# Mutational analysis of a minibinder against a BrnT family toxin

The target was a BrnT family toxin from an unclassified Desulfovibrio, possibly one domain of the protein. Its binding site comprised the N-terminal strand and a neighboring, largely hydrophobic surface of helices, strands and loops.

Target sequence: MNMEFEWDEAKRQSNLEKHGVDFIDAALVLADAPLILEDTRRDYGEQRCLALGEKNGLLFVVAFTLRDGAFRIISARRANARERRSYEKRIEQEATHPYDPA

Starting 80-residue binder: NVIKIGGVTYRESEDGKSASVTIESDNPILIAMRKVDAGEKITRKEFDELVEKIEELNKRQKNDKFVKKLKEQLEKVVKQ

The two are predicted to dock like this:
Amino acid sequence: MNMEFEWDEAKRQSNLEKHGVDFIDAALVLADAPLILEDTRRDYGEQRCLALGEKNGLLFVVAFTLRDGAFRIISARRANARERRSYEKRIEQEATHPYDPA
Amino acid sequence: NVIKIGGVTYRESEDGKSASVTIESDNPILIAMRKVDAGEKITRKEFDELVEKIEELNKRQKNDKFVKKLKEQLEKVVKQ
């Protein structure tokens, strides 16, 4: 299914400067993310979510919302060590098997 | 401007303030979220198939509250 991911270009530039993550890459991570969480820590006036997904052996956290049929990317960064461990525990219950060389 | 590479289409707005990419995805949670947001009517069969895929992902995610909410929203767009 074709999905649209959008962003504010000023936010893309500031996120790249701050976190070293391009929103184009964040969209690829989000499109294939196995873990999506709702962010309920604040009332944003809209549903805001976090997608966790891997790219090139690195784990990313992509904040997004859904507006007018498009996934709007708000921020993207690399996961910290705690987030990586939590993510790995979630997928370890299914993914770990003896054929995996790592 | 529009750029197409390997099934990924990049587009920038006329004023340069926003941009988008179109990506093919079979992620069942994103599919469900988009159908809910668009008010896209689906058949009972489509609902059942999508929920099965979402539940399979949820076995790993342990995010029952979010999945329950999403399923309730998705059911509201099921055809009679």

The binder paired its second strand with the target's N-terminal strand and laid its first helix against the hydrophobic surface. Each round mutated the baseline, the best design up to that point. All structures and binding effects here are model predictions, and experiments might show otherwise.

## 1. V21I + T22V

V21I + T22V was predicted to be neutral, leaving the baseline unchanged. On the binder's second strand, Ile21 retained valine's backbone pairing with target Phe5 and its contacts with Phe5 and Trp7, while Val22 still met target Asn2. Both replacements were β-branched, a shape that suits strands.

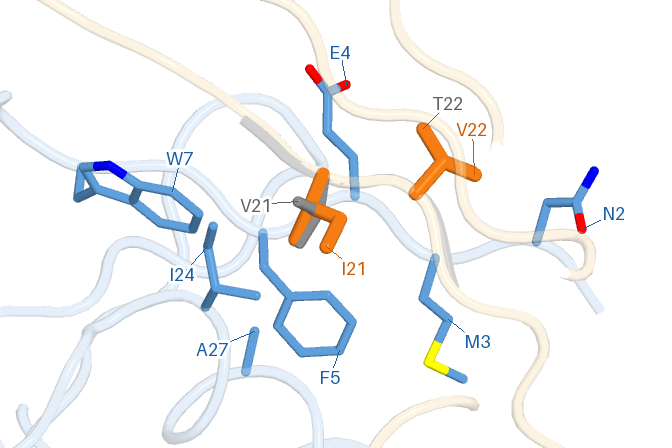
V21I + T22V near target Asn2, Phe5 and Trp7, with old side chains gray, new ones orange and target residues blue. These views use one predicted model apiece and draw its polar contacts as dashes; the description keeps to bonds found in a majority of the models.

## 2. S20A + K59R

S20A + K59R was predicted to be tolerated, but was not adopted. Binder Ala20 stayed against target Glu4 and Glu6 without serine's hydrogen bond to Glu4, suggesting that this bond mattered little. In the second helix, Lys59 had only grazed target Gln93, and arginine found no lasting partner.

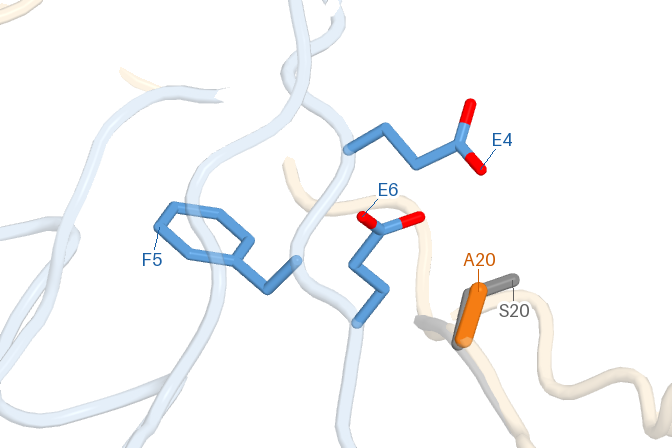
S20A beside target Glu4 and Glu6.

## 3. A19G + S25T

By the model, A19G + S25T was about as likely to bind as the baseline, which remained. Binder Gly19 kept its backbone pairing with target Trp7 but lost alanine's side-chain contacts with Trp7 and Glu9. At the strand's other end, Thr25 reproduced serine's interactions with target Met1, Met3 and Ala31.

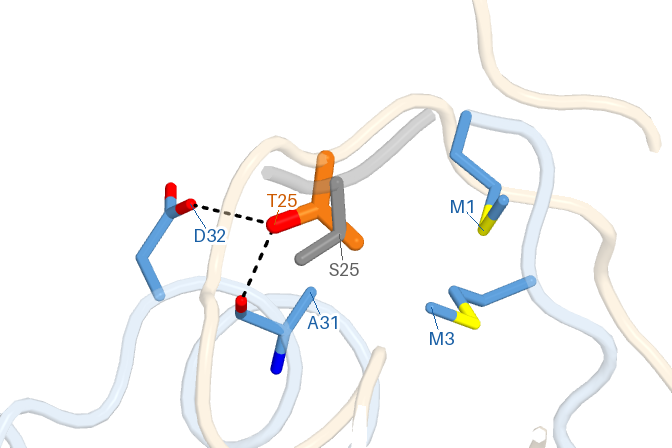
S25T beside target Met1, Met3 and Ala31.

## 4. S20A + E24R

S20A + E24R was computed to be neutral and was set aside. Binder Ala20 again lacked the hydrogen bond to target Glu4, now resting only on Glu6. Strand position 24 hardly reached target Met1 and Asn2 with either side chain, which may explain its tolerance of charge reversal.

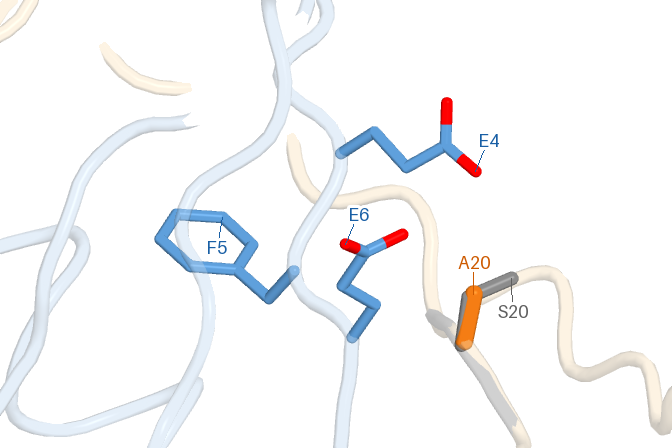
S20A with target Glu4, Phe5 and Glu6.

## 5. G16Y + L30M

G16Y + L30M was predicted to bind about equally well, so the baseline stood. Binder loop position 16 remained marginal to target Glu9. In the first helix, Leu30 had lain against target Met3, Phe5, Leu30, Ala31, Ile36 and Phe71. Flexible, similarly hydrophobic methionine kept Met3, Leu30 and Phe71, exchanging the others for Pro34.

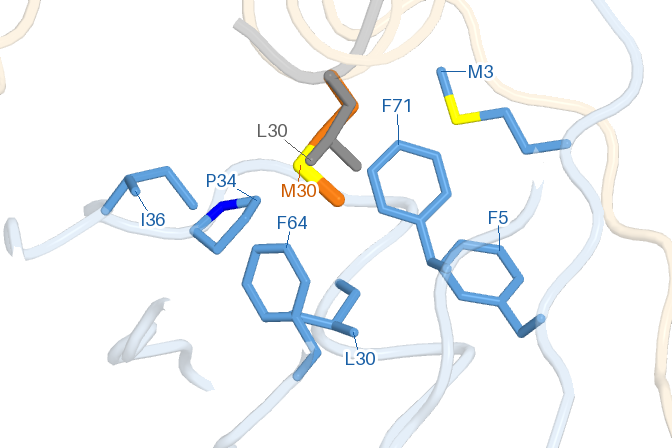
L30M among target Met3, Leu30, Pro34 and Phe71.

## 6. I5G + D37S

I5G + D37S was predicted to be advantageous and became the baseline. Binder loop position 5 had no steady target contact before or after. In the first helix, Ser37 preserved aspartate's contact with target Leu66 and hydrogen bond to the Gly69 backbone, adding a bond to the Asp68 backbone. A small, uncharged hydroxyl plausibly suited this acidic loop better than a carboxylate, although neither mutation was tested alone.

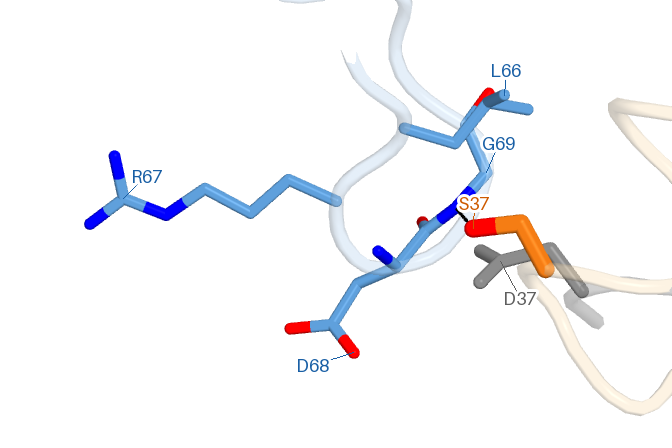
D37S beside target Leu66, Asp68 and Gly69.

## 7. R60H + Q61D

R60H + Q61D was predicted to be neutral and was not retained. In the binder's second helix, His60 met target Ile91, whereas arginine had merely brushed Arg90. Asp61 lost glutamine's hydrogen bond to the target Pro34 backbone and its contacts with Pro34 and Leu35. The gain and losses may have offset each other.

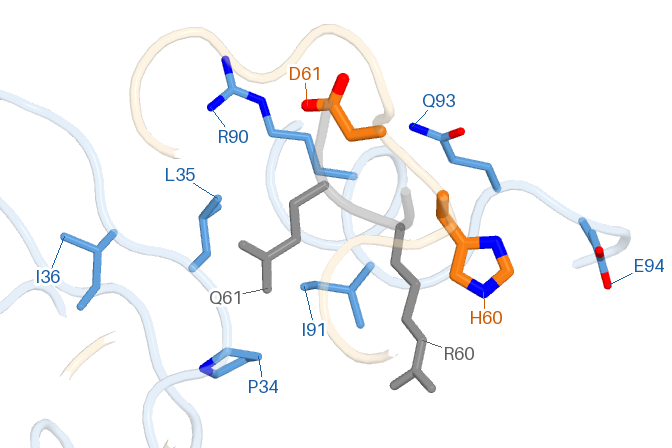
R60H + Q61D near target Pro34, Leu35, Arg90 and Ile91.

## 8. L30W + R60H

L30W + R60H was computed to be unfavorable and was discarded. Binder Trp30 touched more of the hydrophobic surface than leucine, including target Met3, Phe5 and Phe64, and hydrogen-bonded to the target Leu30 backbone. However, binder Ser25 lost contact with target Met3 and its packing against Ala31, and binder Asn27 lost its bond to the Ala33 backbone. His60 remained peripheral. The bulky indole may have displaced its neighbors.

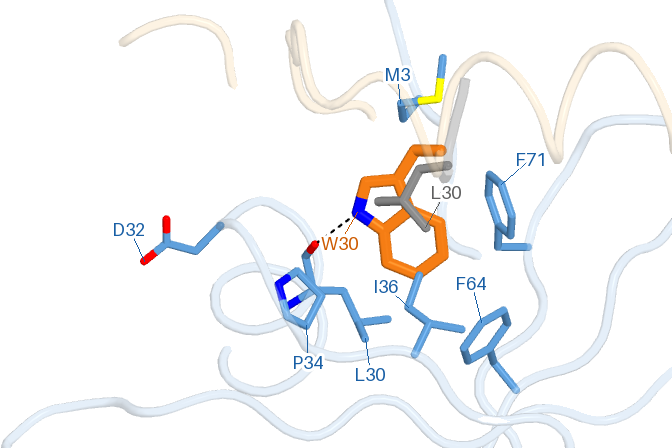
L30W among target Met3, Leu30, Ile36, Phe64 and Phe71.

## 9. A38M + N63D

The model found A38M + N63D no more or less likely to bind, and the baseline held. In the binder's first helix, Met38 reached target Gly69, which alanine had scarcely touched. Loop residue Asp63, lacking asparagine's amide donor, lost the hydrogen bond to the target Ile36 backbone.

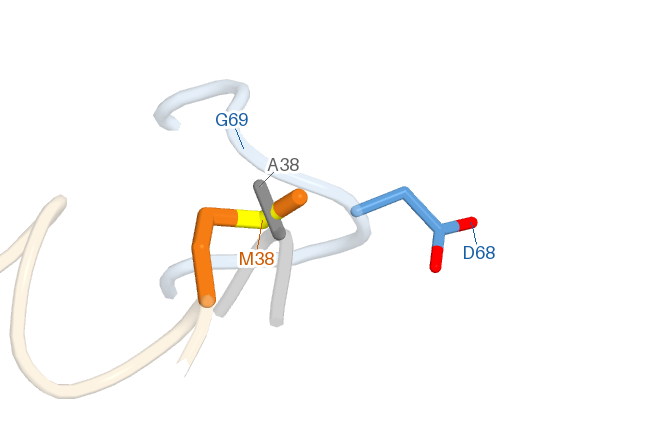
A38M beside target Asp68 and Gly69.

## 10. A38M + F66I

A38M + F66I was predicted to be tolerated without displacing the baseline. Binder Met38 again reached target Gly69. In the third helix, Ile66 kept phenylalanine's contacts with target Ile36 and Glu38 and added Leu37, suggesting that an aromatic ring was unnecessary there.

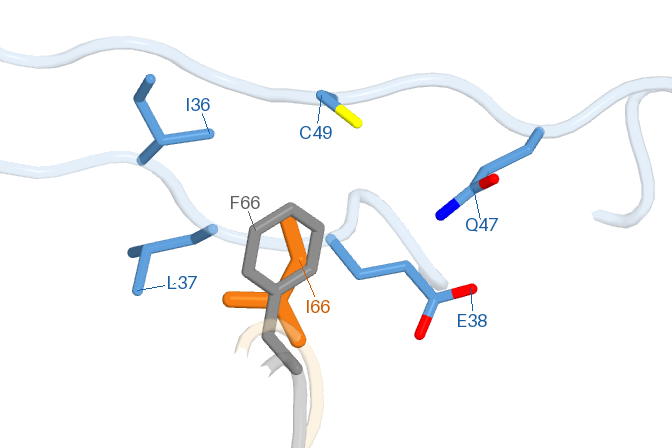
F66I against target Ile36, Leu37 and Glu38.

## 11. I23T + E24K

I23T + E24K was computed to be neutral and was not carried forward. Smaller, more polar Thr23 maintained the binder's backbone pairing with target Met3 and contacts with Phe5 and Leu28, but lost Ala27 and Ala31. Binder Val21 and Val8 picked up target Ala27 and Leu28, respectively, perhaps compensating. Lys24, like glutamate, stayed peripheral.

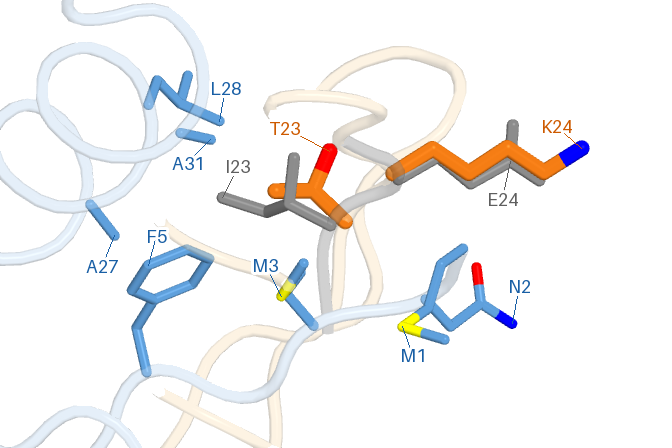
I23T + E24K near target Met3, Phe5, Ala27, Leu28 and Ala31.

## 12. E12P + Q61N

E12P + Q61N was predicted to bind much like the baseline, which was kept. Proline in the binder's first strand removed a negative charge near target Glu9, with no evident benefit. Asn61, a shorter amide, preserved glutamine's hydrogen bond to the target Pro34 backbone and contact with Leu35, while its own backbone bonded to Arg90.

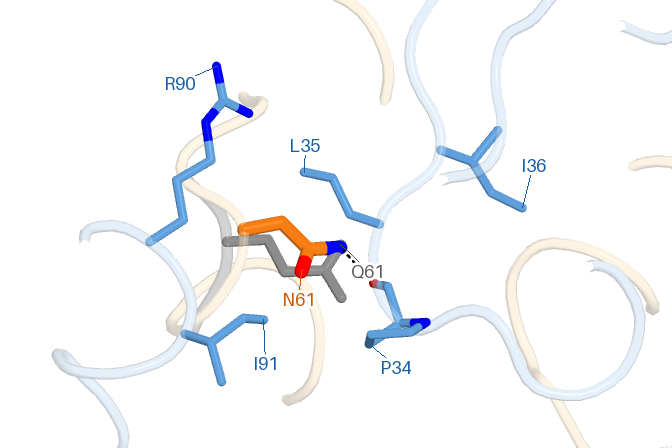
Q61N near target Pro34, Leu35 and Arg90.

## 13. E12Q + F66I

E12Q + F66I was predicted to be neutral, leaving the baseline in place. Binder Gln12 removed the like-charge pairing with target Glu9 but made little contact. Ile66 kept target Ile36 and traded Glu38 for Leu37, while binder Asn63 lost its bond to the Ile36 backbone.

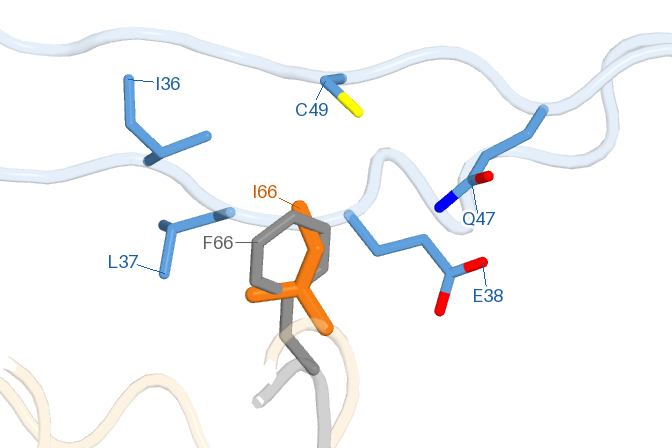
F66I beside target Ile36, Leu37 and Glu38.

## 14. S25T + N27D

S25T + N27D was predicted to be beneficial and became the baseline. Binder Thr25 kept serine's backbone pairing with target Met1, contact with Met3 and hydrogen bond to the Ala31 backbone. In the following loop, Asp27 rested against target Ala33 instead of bonding to its backbone. These contacts did not explain the gain. Aspartate may have stabilized the start of the first helix, but its contribution was not isolated.

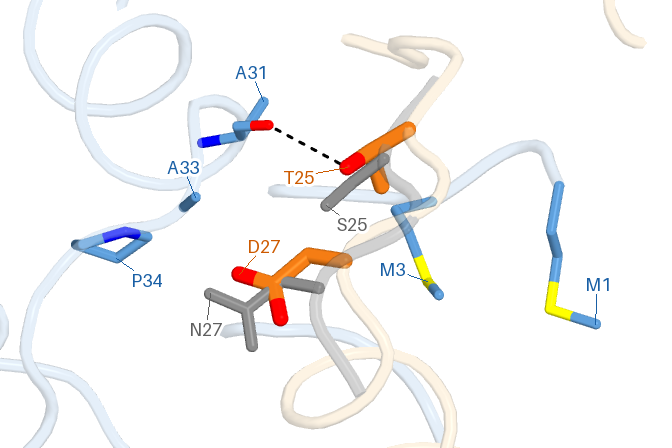
S25T + N27D near target Met1, Met3, Ala31 and Ala33.

## 15. E24Q + I29F

E24Q + I29F was predicted to bind worse and was dropped. Binder Gln24 remained marginal to target Met1 and Asn2, and first-helix Phe29, like isoleucine, only skimmed target Ile36. Binder Asp27 and Asn63 lost contact with target Ala33 and Leu35, respectively. Earlier tolerance at position 24 cast suspicion on the larger Phe29, but the contacts offered no clear cause.

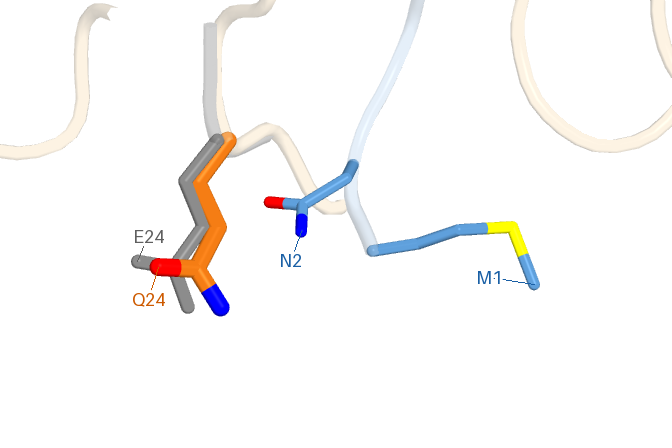
E24Q beside target Met1 and Asn2.

## 16. S18K + L30W

S18K + L30W was predicted to be strongly damaging and was discarded. On the binder's second strand, Lys18 replaced a largely uninvolved serine, forming a salt bridge with target Asp8 but approaching positively charged Arg72. Trp30 spread across the hydrophobic surface, where leucine had held only target Phe71. Meanwhile, binder Val21 lost its packing against target Phe5, Thr25 its bond to Ala31, and Asp27 its contact with Ala33. The resemblance to round 8 suggested crowding by tryptophan, possibly compounded by repulsion at Lys18.

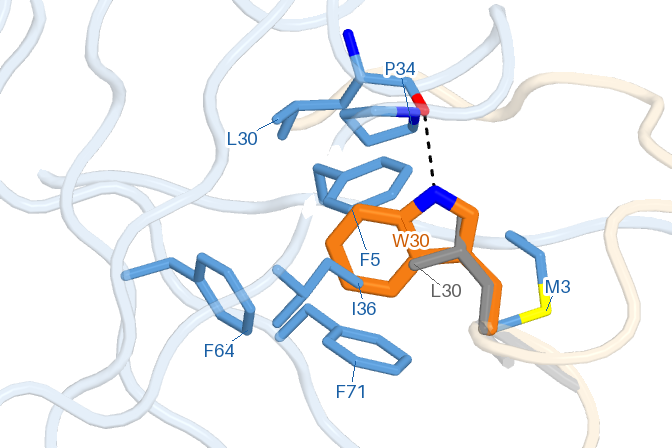
L30W among target Met3, Phe5, Ile36, Phe64 and Phe71.

## 17. V2L + T22V

V2L + T22V was computed to be neutral, and the baseline remained. Binder loop residue Leu2 just reached target Asp32 and Ala33, where valine had no steady contact. Val22 met target Asn2 as threonine had, again suggesting that the hydroxyl was dispensable.

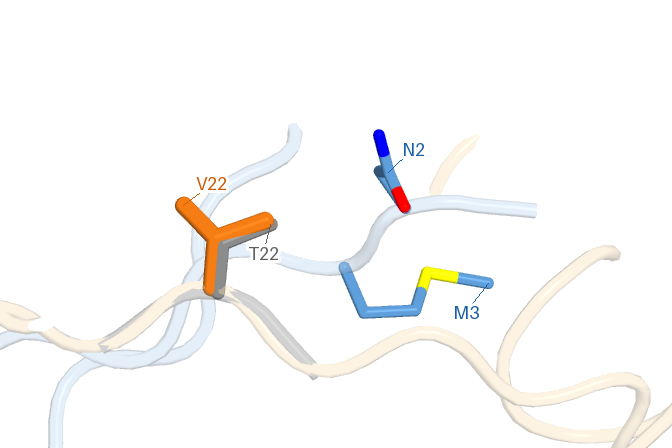
T22V beside target Asn2 and Met3.

## The final design and the target's preferences

The best design combined I5G + D37S with S25T + N27D. It was predicted to bind far better than the starting design, with a confidently modelled interface.

Final sequence: NVIKGGGVTYRESEDGKSASVTIETDDPILIAMRKVSAGEKITRKEFDELVEKIEELNKRQKNDKFVKKLKEQLEKVVKQ

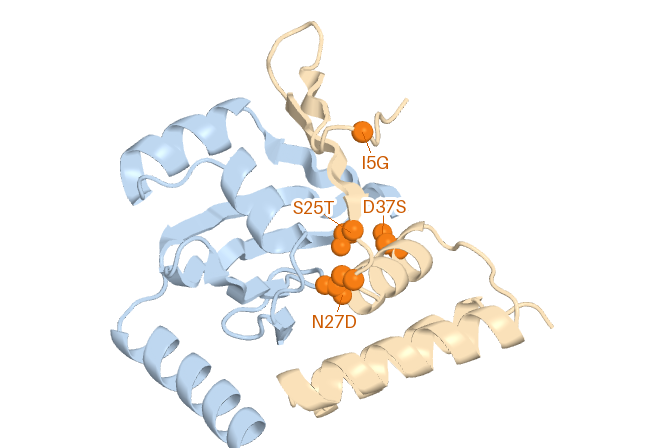
The final complex, with the target pale blue, the binder pale orange and side chains differing from the start as orange spheres.

The predictions favored a binder strand pairing through positions 19, 21, 23 and 25 with target Trp7, Phe5, Met3 and Met1. Position 21 accepted valine or isoleucine, 23 isoleucine or threonine, and 25 a small hydroxyl side chain for the target Ala31 backbone. Binder Leu30, Ile31 and Met33 covered the adjoining hydrophobic surface, while position 66 accepted phenylalanine or isoleucine against target Ile36. Serine at 37, facing the target Asp68 and Gly69 backbone, and aspartate at 27 were favored, each alongside a partner mutation.

Binder positions 12, 20, 22 and 24 appeared permissive. The predictions argued against tryptophan at 30, where leucine or methionine sufficed, and more tentatively against phenylalanine at 29 and lysine at 18. Overall, they favored moderately sized hydrophobic side chains that left the strand and its following loop seated against the target.